# Shaping an antibody against a Listeria heme-degrading monooxygenase

The surface our antibody covers is a patch of helices, loops and a short stretch of strand, where acidic side chains lie beside hydrophobic ones. It belongs to the ABM domain of a heme-degrading monooxygenase from Listeria monocytogenes serovar 1/2a. All structures and binding outcomes here are computed, not measured.

Target: VVVFEYIHLRDEEIPIFLQMYQRASLHFSETPGLQSTKLTKAMNMNKFLIISFWDSEVFFHDWKKSPLSKEITNIMRKNNTQSGFSHE

Starting Fv: VH: QVQLVQSGAEVKKPGSSVKVSCKASGGTFSIYEDSWVRQAPGQGLEYLGWIVAKHDYTKYNEKFKGRVTITADKSTSTAYMELSSLRSEDTAVYYCARREFTYEYFGPAKYYWGQGTMVTVSS VL: DVVMTQSPLSLPVTLGQPASISCRSSQSLLDSNGVNRLYWFQQRPGQSPRRLIYKGSIRDSGVPDRFSGSGSGTDFTLKISRVEAEDVGVYYCMQNLEHKYTFGQGTKLEIK

Structure prediction before any mutation:
């Protein structure tokens, strides 16, 4: 299955997010059910798109519940309700 | 820390089936992948397929054309591999191997192997 | 299917001397995140295989530092800087692109 994750960041959140994503990407080969993943800059400077391919969606849901996945998303938010994380 | 113990050697006739078990002890992770790999005498390693027991999700090497079935029993921590319509070229040592995954920190999956099960197919 | 080709298939080596094993793949093993999906396994006589190297170059826990992996894309090398008696066995490269697994044919390392 293919998962699209849309990420909306404040300017100050971008460097920290990119650093955390880079660290995580070195370990994606050790993530159950993950076939491949790619981070792209989506429509404008503050939007990113993660495209990931999974054996089945249950593996993606396991990843999203994980402490590691949450650690990545949680450090992106401090005081701005316009920042966000969504998927389809 | 994880130990994989496989069922004993088997001698089978062509056309029959064999089911090999692989029981794990000592595991601490909720998600793991059990793979089956075989090695014919004097030959290299060949994957048959794998299962993630948590989701009952399997993937098979297409070479076996539906002759292989991999299952798991989470309550006993046991994986099974059944190979049907046996031929003499299926004579091999069959290994189970486990990848244990962690979502708590960045690190490699731990990798464990069973002791192997000799399956001999002869008339 | 990705085809993995090892050379040499038989490698007699004098104790204390270096050994080098080559593995080539029919397509690049470098994934979209810059990680080489290449593993090295050792199988000592009469034993189950064990992982030595993952991601092409990273030693597994407990593997002596005389073992090193290098290369990228389609060409990979396992080196043993000083062969010891306990290194006798068969060495396999393996790839896992797209969660599909294939092994090389194996390289049998022997002491002369």
């Amino acid at each position: 299955v293919v998962v699209f994750e849309y990420i909306h960041l404040r300017d100050e959140e971008i460097p920290i997010f990119l650093q955390m994503y880079q660290r995580a990407s070195l370990h994606f080969s050790e993530t159950p059910g993950l076939q491949s993943t790619k981070l792209t800059k989506a429509m404008n400077m503050n939007k990113f798109l993660i495209i990931s391919f999974w054996d089945s969606e249950v593996f993606f849901h396991d990843w999203k519940k994980s402490p590691l996945s949450k650690e990545i998303t949680n450090i992106m938010r401090k005081n701005n309700t316009q920042s966000g994380f969504s998927h389809e | 820390q994880v130990q994989l113990v496989q069922s004993g050697a088997e001698v089978k006739k062509p056309g029959s089936s064999v089911k090999v078990s692989c029981k794990a002890s000592g595991g601490t992770f909720s998600i793991y992948e059990d793979s089956w790999v075989r090695q014919a005498p004097g030959q290299g390693l060949e994957y048959l397929g794998w299962i993630v027991a948590k989701h009952d999700y399997t993937k098979y090497n297409e070479k076996f054309k539906g002759r292989v079935t991999i299952t798991a029993d989470k309550s006993t921590s046991t994986a099974y591999m059944e190979l049907s319509s046996l031929r003499s070229e299926d004579t091999a040592v069959y290994y189970c191997a486990r990848r244990e995954f962690t979502y708590e920190y960045f690190g490699p999956a731990k990798y464990y192997w069973g002791q192997g099960t000799m399956v001999t197919v002869s008339s | 299917d990705v085809v993995m080709t090892q050379s040499p298939l038989s490698l007699p080596v004098t104790l204390g001397q270096p050994a080098s094993i080559s593995c080539r793949s029919s397509q690049s093993l470098l994934d979209s995140n810059g990680v080489n999906r290449l593993y090295w396994f050792q199988q000592r006589p009469g034993q189950s295989p064990r992982r030595l190297i993952y991601k092409g170059s990273i030693r597994d826990s407990g593997v002596p530092d005389r073992f090193s992996g290098s290369g990228s894309g389609t060409d990979f090398t396992l080196k043993i800087s000083r062969v010891e008696a306990e290194d006798v066995g068969v060495y396999y490269c393996m790839q896992n692109l797209e969660h599909k697994y294939t092994f090389g044919q194996g390289t049998k390392l022997e002491i002369k």

Numbering is sequential along each chain. Antibody residues are marked heavy or light, and unmarked residues are the target's. Each mutant is built on the running best, initially the starting Fv.

## Mutant 1

Are heavy H55Y, Y103L and F106E together affinity-enhancing, affinity-reducing or affinity-neutral? Affinity-reducing, by prediction.

In CDR-H3, leucine at heavy 103 keeps the backbone hydrogen bond with L68 but loses W63. Glutamate at heavy 106 pairs with R23 while giving up A24, H27 and L68. Lost packing may outweigh the new charge pair, even though heavy Y55 preserves the hydrogen bond to D62.

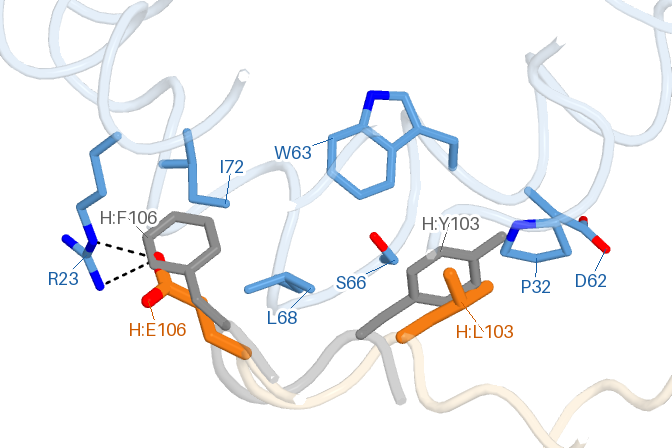
Heavy Y103L and F106E near R23, W63 and L68, with old side chains gray, new ones orange and target residues blue. Dashes in these pictures mark polar contacts in a single prediction; some don't hold up in repeat predictions, and the text doesn't count them.

## Mutant 2

Judge heavy K54R, Y57H and F106L: does predicted binding drop? Yes, it drops.

In CDR-H2, heavy R54 still pairs with D62, but heavy H57 loses S56 and the hydrogen bond to D55's backbone. Heavy L106 leaves R23 and A24, while heavy R99 releases S29 and E30. We cannot separate these losses.

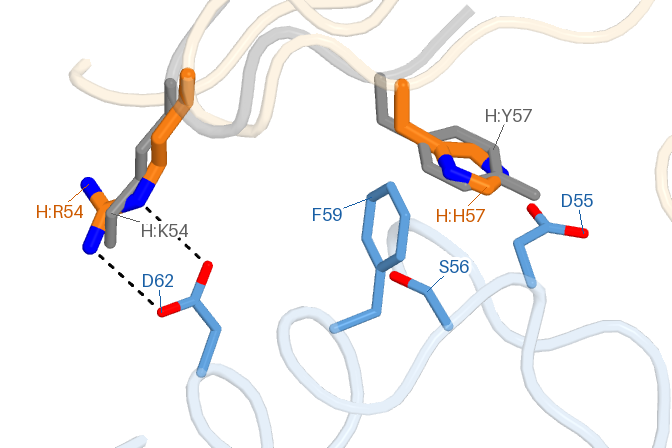
Heavy Y57H and K54R beside D55, S56, F59 and D62.

## Mutant 3

Are heavy W50R and Y57A with light K55N predicted to strengthen or weaken binding? Neither; it stays about the same, and we keep the starting Fv.

Alanine at heavy 57 retains only F59. However, heavy R50 turns packing against D55 into a salt bridge, and light N55 adds a hydrogen bond to S29. These polar gains may offset the missing ring.

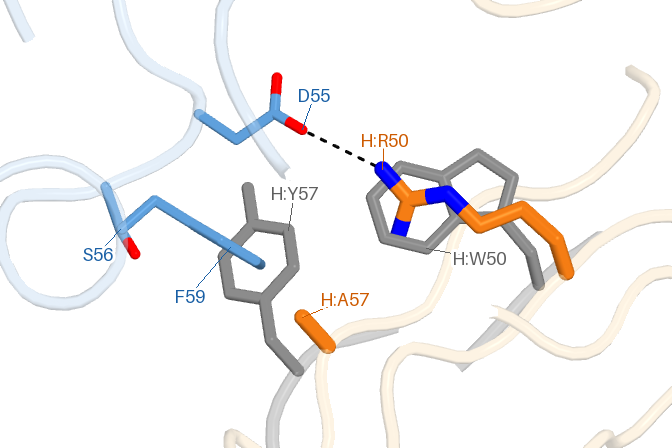
Heavy Y57A and W50R with D55, S56 and F59.

## Mutant 4

What do heavy R99I and light V35F, E98Y and H99N do to the modelled strength of the complex? They weaken it.

Isoleucine at heavy 99 cannot reproduce arginine's bonds to S29 and E30. Light F35 adds S25, light N99 bonds to L34's backbone, and light Y98 only grazes the target. The loss in CDR-H3 plausibly outweighs those additions.

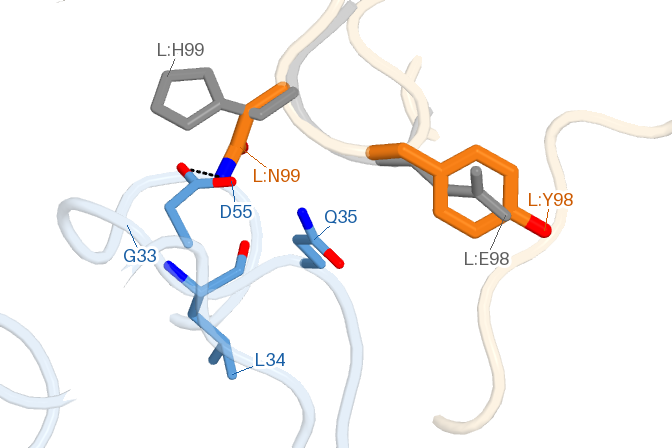
Light H99N and E98Y near L34, Q35 and D55.

## Mutant 5

Rank heavy K54Y plus A109P against the running best: which binds more strongly? The running best, the prediction says.

The mutant's placement is too uncertain to read contacts, so we can only infer. Tyrosine lacks the charge that pairs heavy K54 with D62, and proline lacks the backbone NH that heavy A109 may donate to E30.

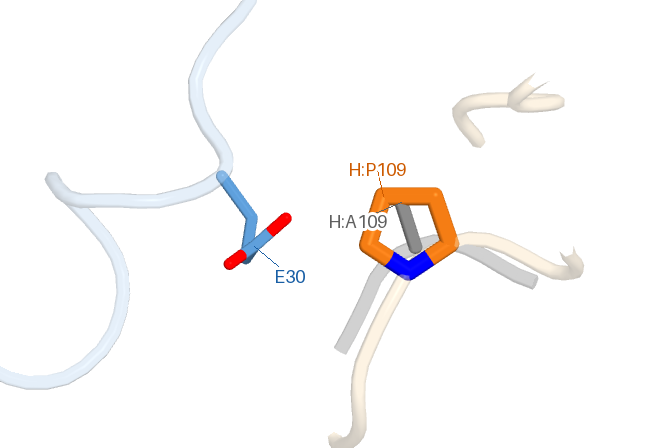
Heavy A109P and target E30.

## Mutant 6

How would you categorise heavy Y103H with P108N: enhancing, reducing or neutral for affinity? The pair is computed to reduce it.

Heavy Y103 lies against P32, D62, W63 and S66, whereas the smaller, more polar histidine merely brushes P67. Heavy N108 settles against E30, but heavy A109 loses its bond there. Vacating the tyrosine's site is a likely cost.

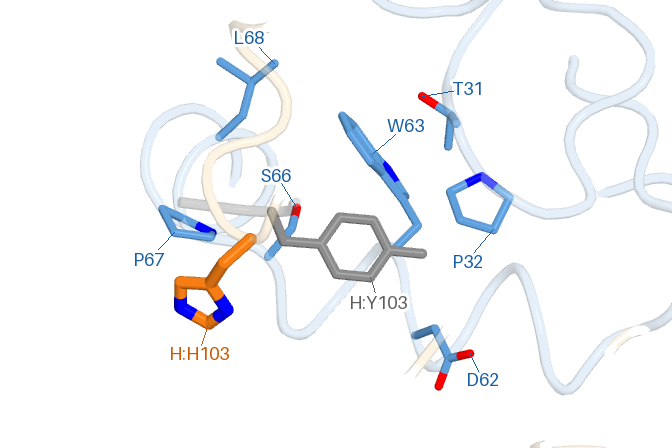
Heavy Y103H among P32, W63, S66 and P67.

## Mutant 7

With heavy V52E, P108R and A109K plus light S32H, does expected binding drop? Yes, steeply.

No reliable arrangement of the complex emerges. Originally, heavy V52 rests on F59, heavy A109 bonds to E30, and light S32 bonds to T37's backbone. A charge against F59 and crowding near E30 are possible explanations.

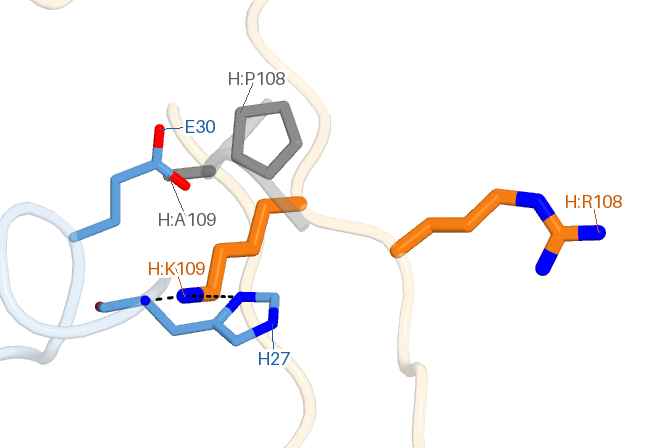
Heavy A109K and P108R with H27 and E30.

## Mutant 8

Should heavy G107K with light H99N strengthen or weaken binding? They are predicted to strengthen it, making this the running best.

In CDR-L3, asparagine keeps histidine's hydrogen bond to D55, packs against it and also bonds to L34's backbone. Heavy K107 hardly meets the target, but its loop shifts: heavy Y105 gains R23 and A24 as heavy F106 leaves R23 and H27. Either substitution could be responsible, and light H99N does not rescue mutant 4.

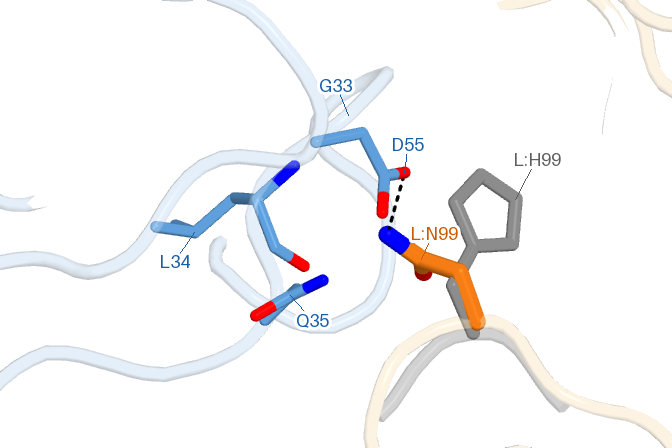
Light H99N beside G33, L34, Q35 and D55.

## Mutant 9

What do heavy Y57N and R99N do to the complex? They greatly weaken it, by prediction.

Its geometry is uncertain. Short, neutral asparagines presumably replace neither the tyrosine's spread over D55, S56 and F59 nor the arginine's reach to E30.

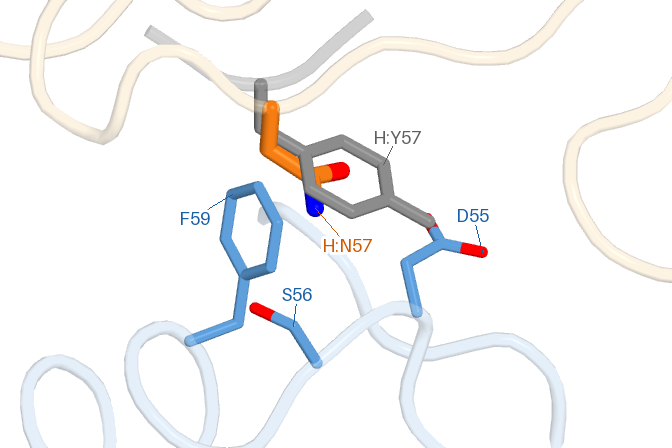
Heavy Y57N with D55, S56 and F59.

## Mutant 10

Which binds more strongly, the running best or a mutant carrying heavy I31M and H55W with light K55Y and E98S? The running best, by a wide computed margin.

Heavy W55 packs against D62 but loses histidine's hydrogen bond. Heavy M31 trades F59 for D62, and light S98 largely withdraws from Q35. Light Y55 adds packing around E30, while heavy A109 loses its bond there. Added bulk may be disturbing well-placed polar contacts.

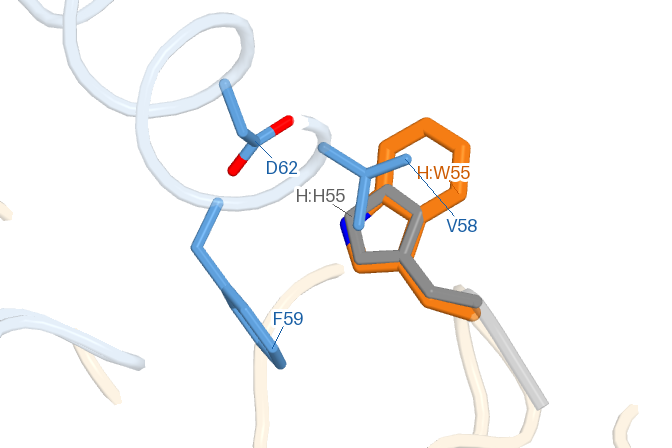
Heavy H55W against V58, F59 and D62.

## Mutant 11

Do heavy Y105F and K107V count as affinity-enhancing, affinity-reducing or affinity-neutral? Affinity-neutral in the model, so the running best stands.

Without its hydroxyl, heavy 105 loses the hydrogen bond to E71, but keeps its packing and adds M20, perhaps an even exchange. Heavy 107 skims H27 either way.

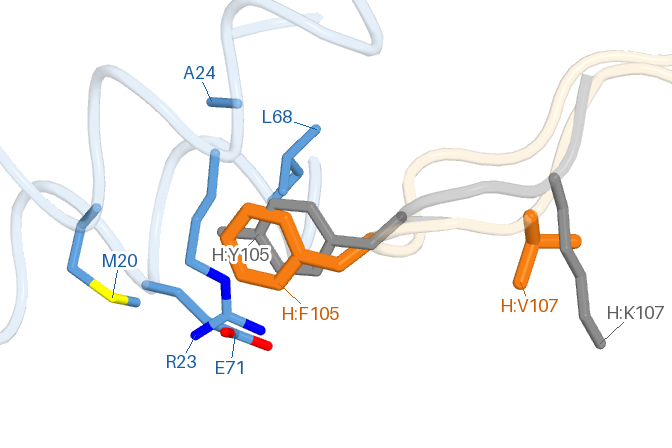
Heavy Y105F and K107V with M20, R23, L68 and E71.

## Mutant 12

Consider heavy H55Y and Y103N with light V35W: does predicted binding fall? Yes, it falls.

Heavy Y55 keeps the bond to D62, and light W35 gains a hold on S25 and L26. Heavy N103, though, abandons P32, W63 and S66, again suggesting that this site suits a large aromatic ring.

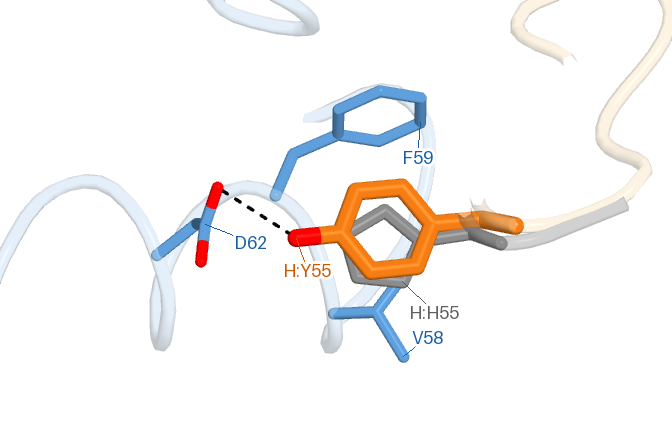
Heavy H55Y beside V58, F59 and D62.

## Mutant 13

Are heavy Y105F, F106G and A109S predicted to strengthen or weaken binding? To strengthen it slightly, and all three carry forward.

Serine at heavy 109 adds a side-chain hydrogen bond to E30 alongside the backbone one. Heavy F106 is by now marginal, so removing its ring probably costs little. Heavy F105 keeps R23 and gains L26 but loses A24, L68 and E71. The serine may tip the balance, though it is not tested alone.

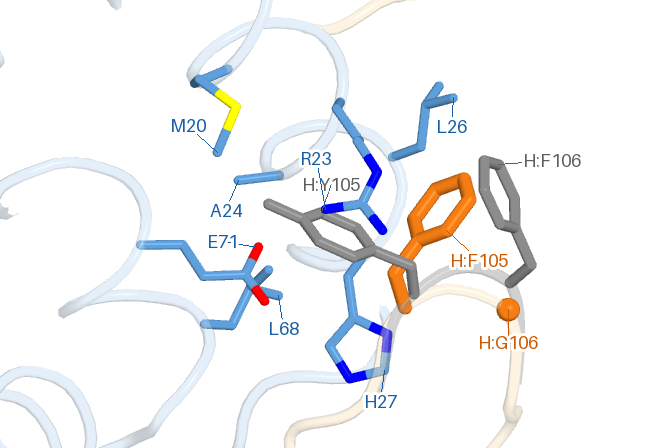
Heavy Y105F and F106G near R23, L26, L68 and E71.

## Mutant 14

What do heavy F29S, S30D, Y32P and K107V do to the complex's computed strength? They raise it slightly, giving a new running best.

The three CDR-H1 positions make no lasting target contact before or after, and heavy 107 still only skims H27. Elsewhere, heavy R99 exchanges its E30 salt bridge for packing and a bond to that residue's backbone. The contacts do not clearly explain the gain.

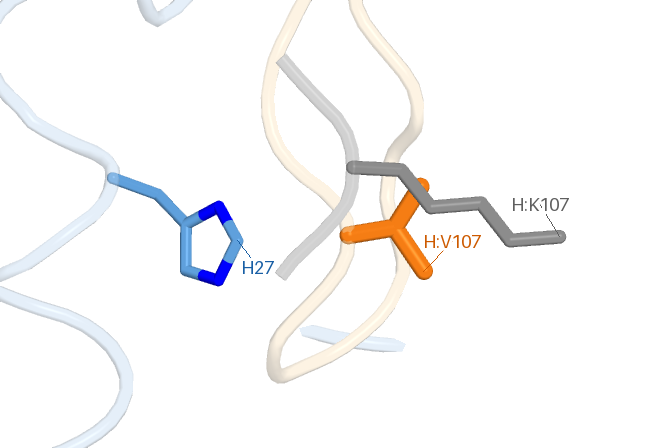
Heavy K107V near H27.

## Mutant 15

Rank heavy F101Y, F105Y and V107K against the running best: which binds more strongly? The running best is predicted to, and it stays.

Heavy Y101 loses H27, and heavy Y105 keeps only R23 where phenylalanine also covers M20, A24, L68 and E71. Heavy K107 remains peripheral. Since tyrosine at heavy 105 packs well in earlier designs, the trouble may lie with heavy Y101 or the combination.

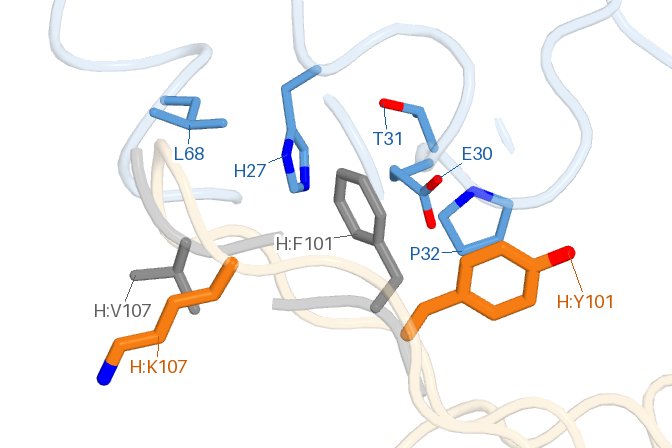
Heavy F101Y and V107K with H27, E30, T31 and P32.

## What does this target want from a binder?

The best design overall is mutant 14, predicted to bind far better than the start, with a confidently modelled interface. It carries heavy F29S, S30D, Y32P, Y105F, F106G, G107V and A109S, plus light H99N.

Final Fv: VH: QVQLVQSGAEVKKPGSSVKVSCKASGGTSDIPEDSWVRQAPGQGLEYLGWIVAKHDYTKYNEKFKGRVTITADKSTSTAYMELSSLRSEDTAVYYCARREFTYEFGVPSKYYWGQGTMVTVSS VL: DVVMTQSPLSLPVTLGQPASISCRSSQSLLDSNGVNRLYWFQQRPGQSPRRLIYKGSIRDSGVPDRFSGSGSGTDFTLKISRVEAEDVGVYYCMQNLENKYTFGQGTKLEIK

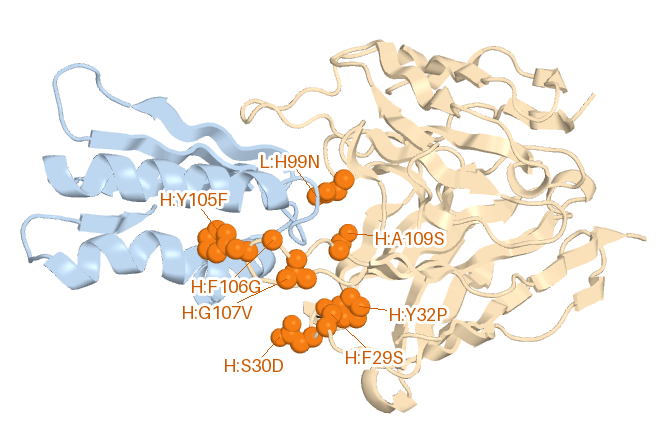
The final complex, with the target pale blue, the binder pale orange and side chains that differ from the start as orange spheres.

Because substitutions always come in groups, each positional lesson is an inference. The predictions favor an aromatic CDR-H3: heavy F101 over H27 and P32, heavy Y103 against W63 and S66, and a ring at heavy 105 near R23.

They also favor polar partners for the target's acids. E30 takes heavy R99, not necessarily through a salt bridge, and a small residue such as serine at heavy 109. D62 takes a positive charge at heavy 54 and a hydrogen bond from heavy H55. D55 takes heavy K59, light N99 and heavy Y57, whose loss can apparently be offset. Nearby, hydrophobic heavy V52 suits F59.

The predictions disfavor combinations that shrink heavy Y103, replace heavy R99, put proline or lysine at heavy 109, or bring an acid against F59, and they give little reason to add bulk just for more contact.